# A minibinder against a FixJ family response regulator

A methionine on one of the target's helices lies where nonpolar and polar side chains meet, with leucines on one side and serines, arginines and an aspartate nearby. The target is a bacterial two-component response regulator of the FixJ family, and the binder is a 68-residue helical miniprotein.

Target sequence: MPARSYVAVIDDDESMCRSLSRLLQSAGLHPVAYLSAEDFLDDRLRVDFDCLLVDVQLGGMSGLELHRRLAACQVRTPFIYITAHDDPQVRTEAIAAGCAAFFRKTDAGVDILAAIHQAIERQH

Starting binder: MRRLGLDPKSPGFKEQAAQLIKEAYKEGREQAERMYDEFIEELAQPGISLEMFQEVVDRLEEILRRLQ

The predicted pose of the binder on its target:
């Protein structure tokens, strides 16, 4: 398994985690799914991720709060948001936090893949 | 397994794909899984929303679980 191109998938919807994982795998990426931001933060064995794919609305700590916490810890890994609802205020907050991209679940999976590849390339 | 001429954007694609996986399973689980992987690859294209992708994946993985 290549050590590069790991993508964290953080969504409390198991079906979406499974689907995003299949989409990422089809593109040669290495997904690791978490059902909550807390599970992601508590994973002491987690790999170094090249990109995080995060649902805005999670059943505990929100995706925005997770982003802020990681930024406060100087984590510069690209954040891409995916949301069921395109709330202008949430989009504005995601942009202010420095997200690499912001998608709705009605957007095409290949556009999400393209954004992931672009975000990873900008890190090096 | 080659592409079977199905249109992922058609209303019947999900159930047609499911039926083809069931038929492939008659030759073994590995054959059905290869066909599933081909459908996943076909769905990763412009015009297929993440929601549509999720819906098809859920249906096809359900079939694979039941054919266990």
């Amino acid at each position: 398994m290549p050590a590069r191109s790991y993508v964290a998938v953080i969504d409390d919807d198991e079906s979406m985690c499974r689907s995003l994982s299949r989409l990422l795998q089809s593109a040669g990426l290495h997904p690791v799914a978490y059902l909550s931001a807390e599970d992601f933060l508590d994973d002491r064995l987690r790999v170094d991720f090249d990109c995080l794919l995060v649902d805005v609305q999670l059943g505990g700590m929100s995706g925005l709060e997770l982003h802020r916490r990681l930024a406060a810890c100087q984590v510069r890994t690209p954040f891409i948001y995916i949301t069921a609802h395109d709330d202008p205020q949430v989009r504005t907050e995601a942009i202010a936090a420095g997200c690499a991209a912001f998608f709705r679940k009605t957007d095409a999976g290949v556009d999400i893949l393209a954004a992931i590849h672009q975000a990873i390339e900008r890190q090096h | 397994m080659r592409r079977l001429g199905l249109d992922p954007k058609s209303p019947g694609f999900k159930e047609q794909a499911a039926q083809l996986i069931k038929e492939a399973y008659k030759e073994g689980r590995e054959q059905a899984e290869r066909m599933y992987d081909e459908f996943i690859e076909e769905l990763a294209q412009p015009g297929i929303s993440l929601e549509m992708f999720q819906e098809v994946v859920d249906r096809l993985e359900e079939i694979l679980r039941r054919l266990q």

Every complex described here is a computed model, and every outcome is a prediction drawn from such models, not a measurement.

In the starting design, the binder's third helix lies against the target helix carrying Met16. The binder loop leading into helix 3 runs along the target from Lys105 to Val110.

## Helix 3 and its approach

Q: What does L50Q, at the start of helix 3, do to the starting design?

A: Predicted binding is much weaker. Binder Leu50 nestles among target Met16, Leu20, Ile82 and Lys105. Glutamine keeps the backbone hydrogen bond to target Asp107 and adds a hydrogen bond to Ser19, but no longer packs against Ile82 or Lys105. Binder Gln54 also loses its bond to target Asp13. A polar amide is probably a poor fit for this largely nonpolar pocket.

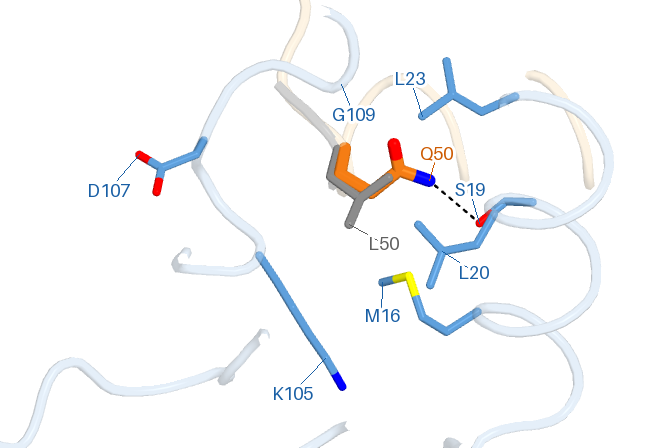
L50Q near target Met16, Ser19, Leu20 and Lys105, with the old side chain gray, the new one orange and target residues blue. Each close-up shows one of several predicted models, with close polar atoms joined by dashes; a bond that most other predictions lack is treated as absent in the text.

Q: How does Q45W+F53W fare, with tryptophans in helices 2 and 3?

A: It brings a large predicted loss. Binder Gln45 only grazes target Val110, whereas Phe53 rests on target Ser19 and Leu23. The mutant cannot be placed reliably on the target, so its contacts are unknown. The bulky indoles may not fit, but neither can be blamed alone.

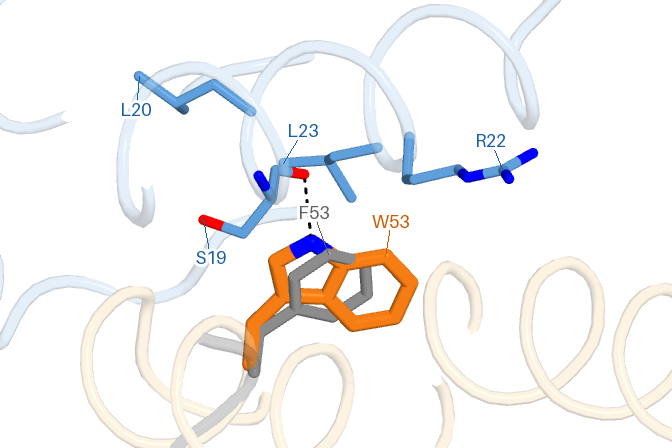
F53W beside target Ser19, Leu20, Arg22 and Leu23.

Q: What follows from S49E+Q54W, in the loop and helix 3?

A: This mutant is predicted to bind far worse. Originally, binder Ser49 sits against target Thr106, and binder Gln54 hydrogen bonds to target Asp13 and Ser15. With both enlarged, no dependable binding arrangement emerges. Crowding at either position, or the loss of glutamine's polar contacts, could be responsible.

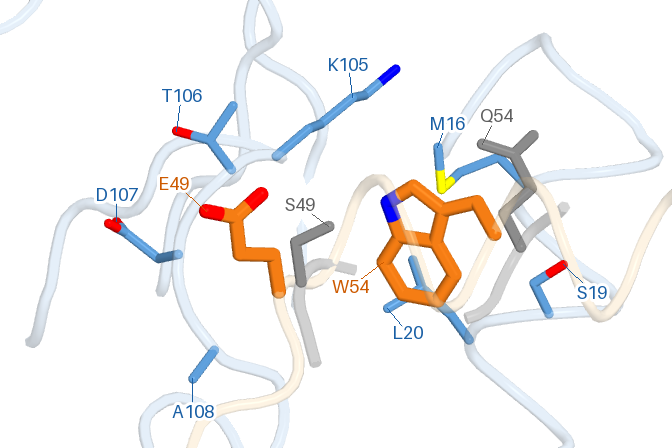
S49E+Q54W with target Met16, Ser19, Lys105 and Thr106.

Q: What is the effect of E51S+Q54R, both in helix 3?

A: The pair is predicted to be deleterious. Binder Ser51 keeps the backbone bond to target Lys105, but trades glutamate's packing there for a hydrogen bond to that residue's backbone. Binder Arg54 forms a salt bridge with target Asp13 and still bonds to Ser15. These contacts look reasonable and do not explain the loss, so a new salt bridge is no guarantee of a gain.

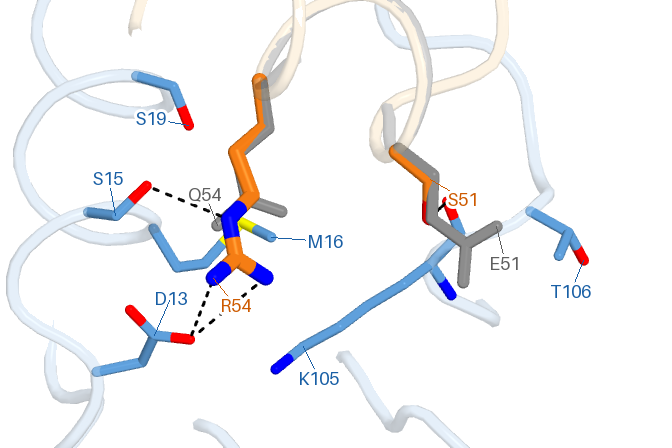
E51S+Q54R with target Asp13, Ser15, Met16 and Lys105.

Q: What happens with E51L alone?

A: It is predicted to be about neutral, and the starting design is retained. Like glutamate, binder Leu51 lies against target Lys105 and bonds to it backbone to backbone. Such a bond needs no particular side chain, which may explain why the charge is dispensable in this design.

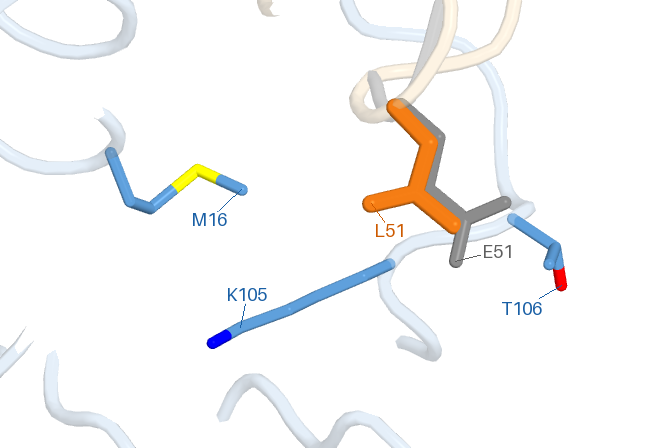
E51L beside target Met16, Lys105 and Thr106.

Q: What if that leucine comes with an alanine, as E51L+Q54A?

A: Predicted binding is weaker. Binder Leu51 again keeps its contacts with target Lys105. Binder Ala54, however, loses the hydrogen bonds to target Asp13 and Ser15 and scarcely reaches Met16 and Ser19. Since E51L alone is neutral on this design, the comparison points to Q54A, presumably because a methyl group has neither glutamine's reach nor its amide.

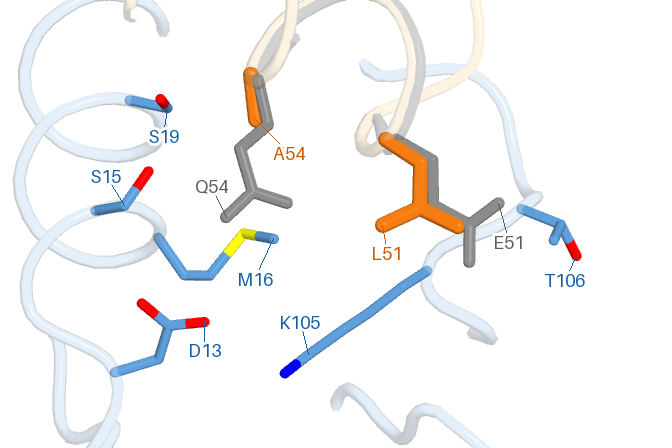
E51L+Q54A with target Asp13, Ser15, Met16, Ser19 and Lys105.

Q: How does M35I+Q54A compare, pairing the alanine with a helix 2 substitution?

A: It too is predicted to bind worse than the starting design. Binder position 35 makes no lasting target contact as either residue. Binder Ala54 touches target Met16 but lacks glutamine's hydrogen bonds. Elsewhere, binder Leu50 gains contact with target Ile112, while binder Glu51 stops packing against target Lys105. The result fits a cost for removing Gln54, although M35I may contribute.

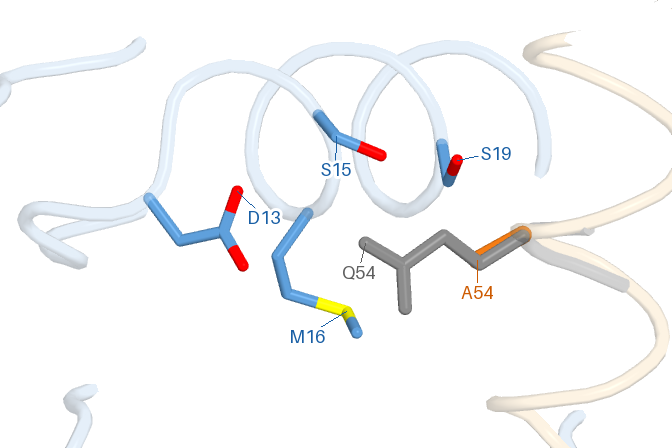
Q54A near target Asp13, Ser15, Met16 and Ser19.

## The connecting loop and its neighbours

Q: What does Y36A+S49I do, in helix 2 and the loop?

A: The predicted loss is large. Binder Tyr36 only brushes target Arg22, and binder Ser49 lies against target Thr106. The mutant's position on the target is too uncertain to assign new contacts. A branched isoleucine may crowd the loop, or removing the tyrosine ring may unsettle the binder's fold.

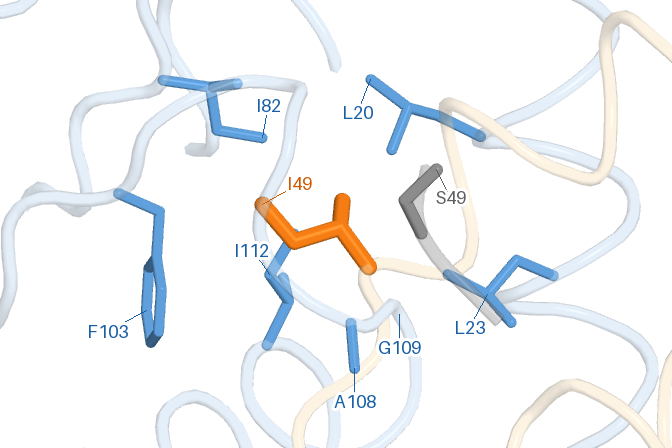
S49I, with the mutant overlaid on the earlier design's pose, near target Leu20, Ile82, Ala108 and Ile112.

Q: What comes of P46A+G47R, at adjacent loop positions?

A: Predicted binding is stronger, and both substitutions are carried forward in the best design so far. Binder Gly47 hardly touches target Ala108, whereas Arg47 forms a salt bridge with target Asp111. Binder Ala46 retains little of proline's packing against target Val110. Binder Leu50 also picks up target Ile112, while binder Gln54 and Glu61 lose packing against target Ser15 and Arg18, respectively. The new charge pair is a plausible source of the gain, but replacing proline and glycine also alters the loop's flexibility, and neither substitution is tested alone.

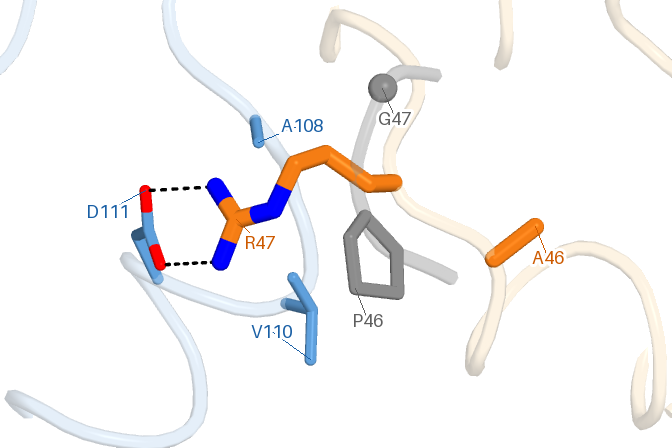
P46A+G47R with target Ala108, Val110 and Asp111.

Q: How does this design respond to F53D in helix 3?

A: The substitution is predicted to be strongly deleterious. The ring of binder Phe53 covers target Ser19, Arg22 and Leu23, and with aspartate there is no trustworthy model of the complex. Although target Arg22 offers an opposite charge, a short carboxylate probably cannot replace a broad nonpolar surface against Leu23.

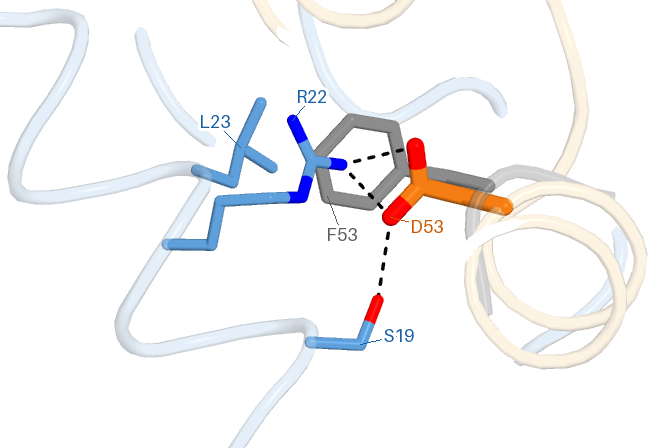
F53D beside target Ser19, Arg22 and Leu23.

Q: What about A46I, in the loop?

A: The mutant is predicted to bind much worse. Binder Ala46 makes only glancing contact with target Val110, so a larger nonpolar group might seem a natural fit, yet the mutant finds no reliable placement. Isoleucine branches close to the backbone and may disfavor the shape this loop needs, one that both proline and alanine apparently allow.

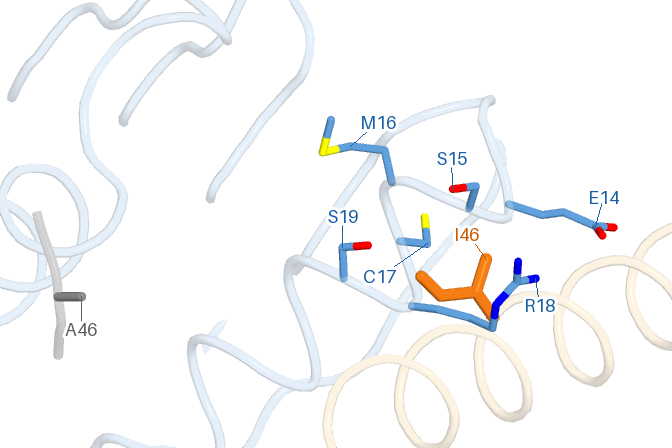
A46I, with the mutant superimposed on the earlier design's pose, and target Ser15, Met16, Arg18 and Ser19.

Q: What results from R47E+E51L, in the loop and helix 3?

A: Predicted binding is far weaker. Binder Glu47 leans on target Val110, and the salt bridge to Asp111 is gone. Binder Leu51 preserves the contacts with target Lys105, while binder Gln54 loses a hydrogen bond to target Asp13. Putting a negative charge near target Asp111 is a likely cause, though E51L may share the cost in this background.

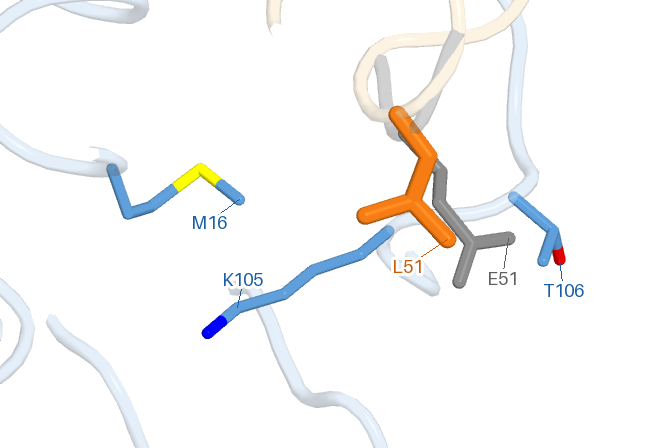
E51L with target Met16, Lys105 and Thr106.

## Along helices 2 and 3

Q: What does E41R, a charge reversal in helix 2, do?

A: It is predicted to be beneficial and joins P46A+G47R in the best design so far. Binder position 41 only skims target Ser26 as either glutamate or arginine, so direct contacts do not explain the gain. Longer-range electrostatics or an effect within the binder is possible.

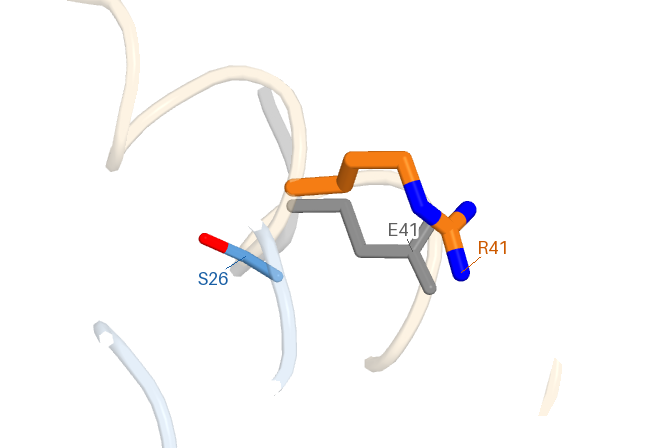
E41R near target Ser26.

Q: How does R41S+S49H fare, in helix 2 and the loop?

A: It produces a large predicted loss. Beforehand, binder Arg41 is at the fringe of target Ser26 and binder Ser49 contacts target Thr106. Afterwards, the binder has no well-defined place on the target. Glutamate, isoleucine and histidine at position 49 all accompany this result, suggesting a need for a small residue, though each comes with another substitution.

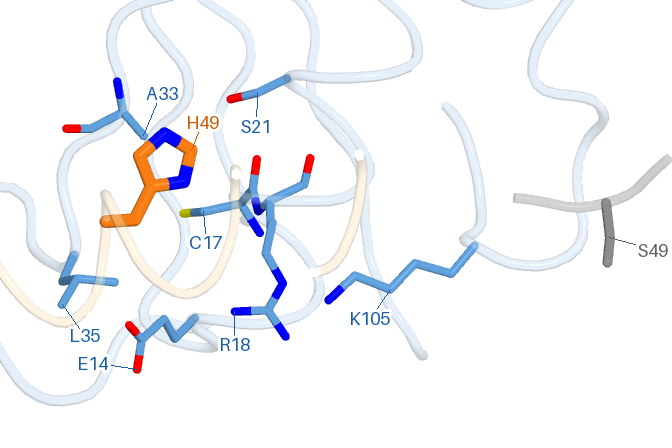
S49H, with the mutant laid over the earlier design's pose, and target Glu14, Cys17, Arg18 and Lys105.

Q: What does E51L do on the design carrying E41R+P46A+G47R?

A: Here predicted binding is weaker. Binder Leu51 maintains glutamate's backbone bond and packing with target Lys105, but neighbouring binder Leu50 loses touch with target Ile112. The starting design has no such contact to lose, which may be why the same substitution is neutral there.

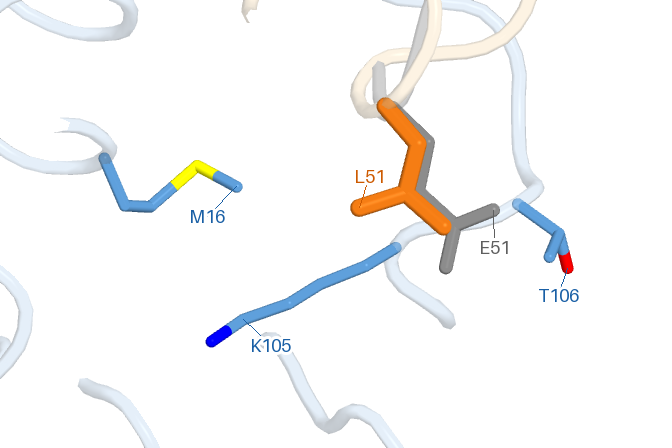
E51L next to target Met16, Lys105 and Thr106.

Q: What is the effect of I63A, farther along helix 3?

A: The mutant is predicted to bind worse. Neither isoleucine nor alanine at this binder position makes steady contact with the target. Binder Tyr36 gains a hydrogen bond to target Arg22, and binder Ile40 gains packing against it, but these additions do not account for a loss. Ile63 may help hold the binder's helices in place.

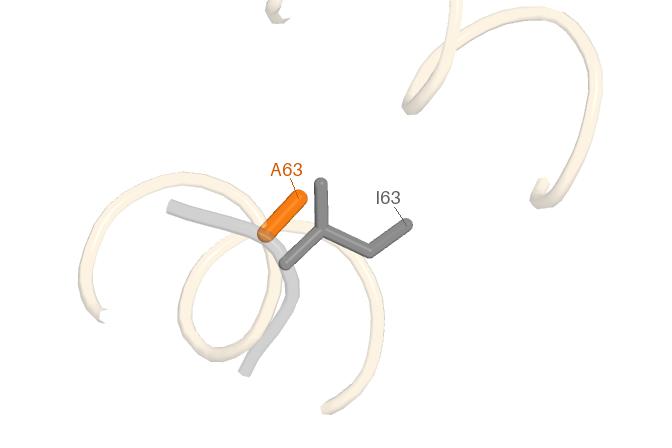
I63A, with no target residue near enough to be drawn.

## The whole interface

The best design overall is E41R+P46A+G47R. It is predicted to bind far better than the starting design, and its interface is modelled with confidence.

Final binder: MRRLGLDPKSPGFKEQAAQLIKEAYKEGREQAERMYDEFIRELAQARISLEMFQEVVDRLEEILRRLQ

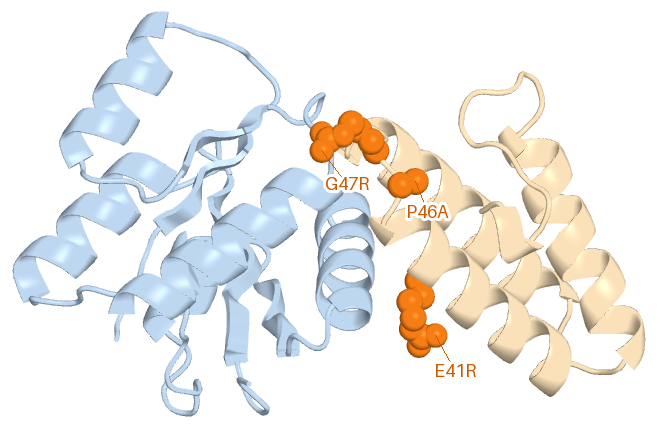
The final complex, with the target pale blue, the binder pale orange and the side chains changed by E41R+P46A+G47R as orange spheres.

The predictions favor a nonpolar centre on binder helix 3. Leu50 fills the pocket formed by target Met16, Leu20, Ile82, Lys105 and Ile112, while binder Phe53 covers target Ser19, Arg22 and Leu23. Beside them, binder position 54 does best as glutamine, hydrogen bonding to target Ser15. Binder Asp58 pairs with target Arg18, and binder Glu61 with target Arg18 and Arg22, although no mutant tests these acidic residues.

Binder Ile48, Leu50 and Glu51 use their backbones to hydrogen bond with the target stretch from Lys105 to Gly109. Around them, the favored binder has alanine at 46, an arginine at 47 facing target Asp111, a small serine at 49 and glutamate at 51. Arginine is also preferred to glutamate at binder position 41, for reasons the contacts leave open.

The predictions argue against polar replacements for binder Leu50 or Phe53, and against isoleucine at 46 or alanine at 63. Less directly, the paired substitutions warn against a negative charge at 47, extra bulk at 49 or 53, and either shortening or enlarging Gln54.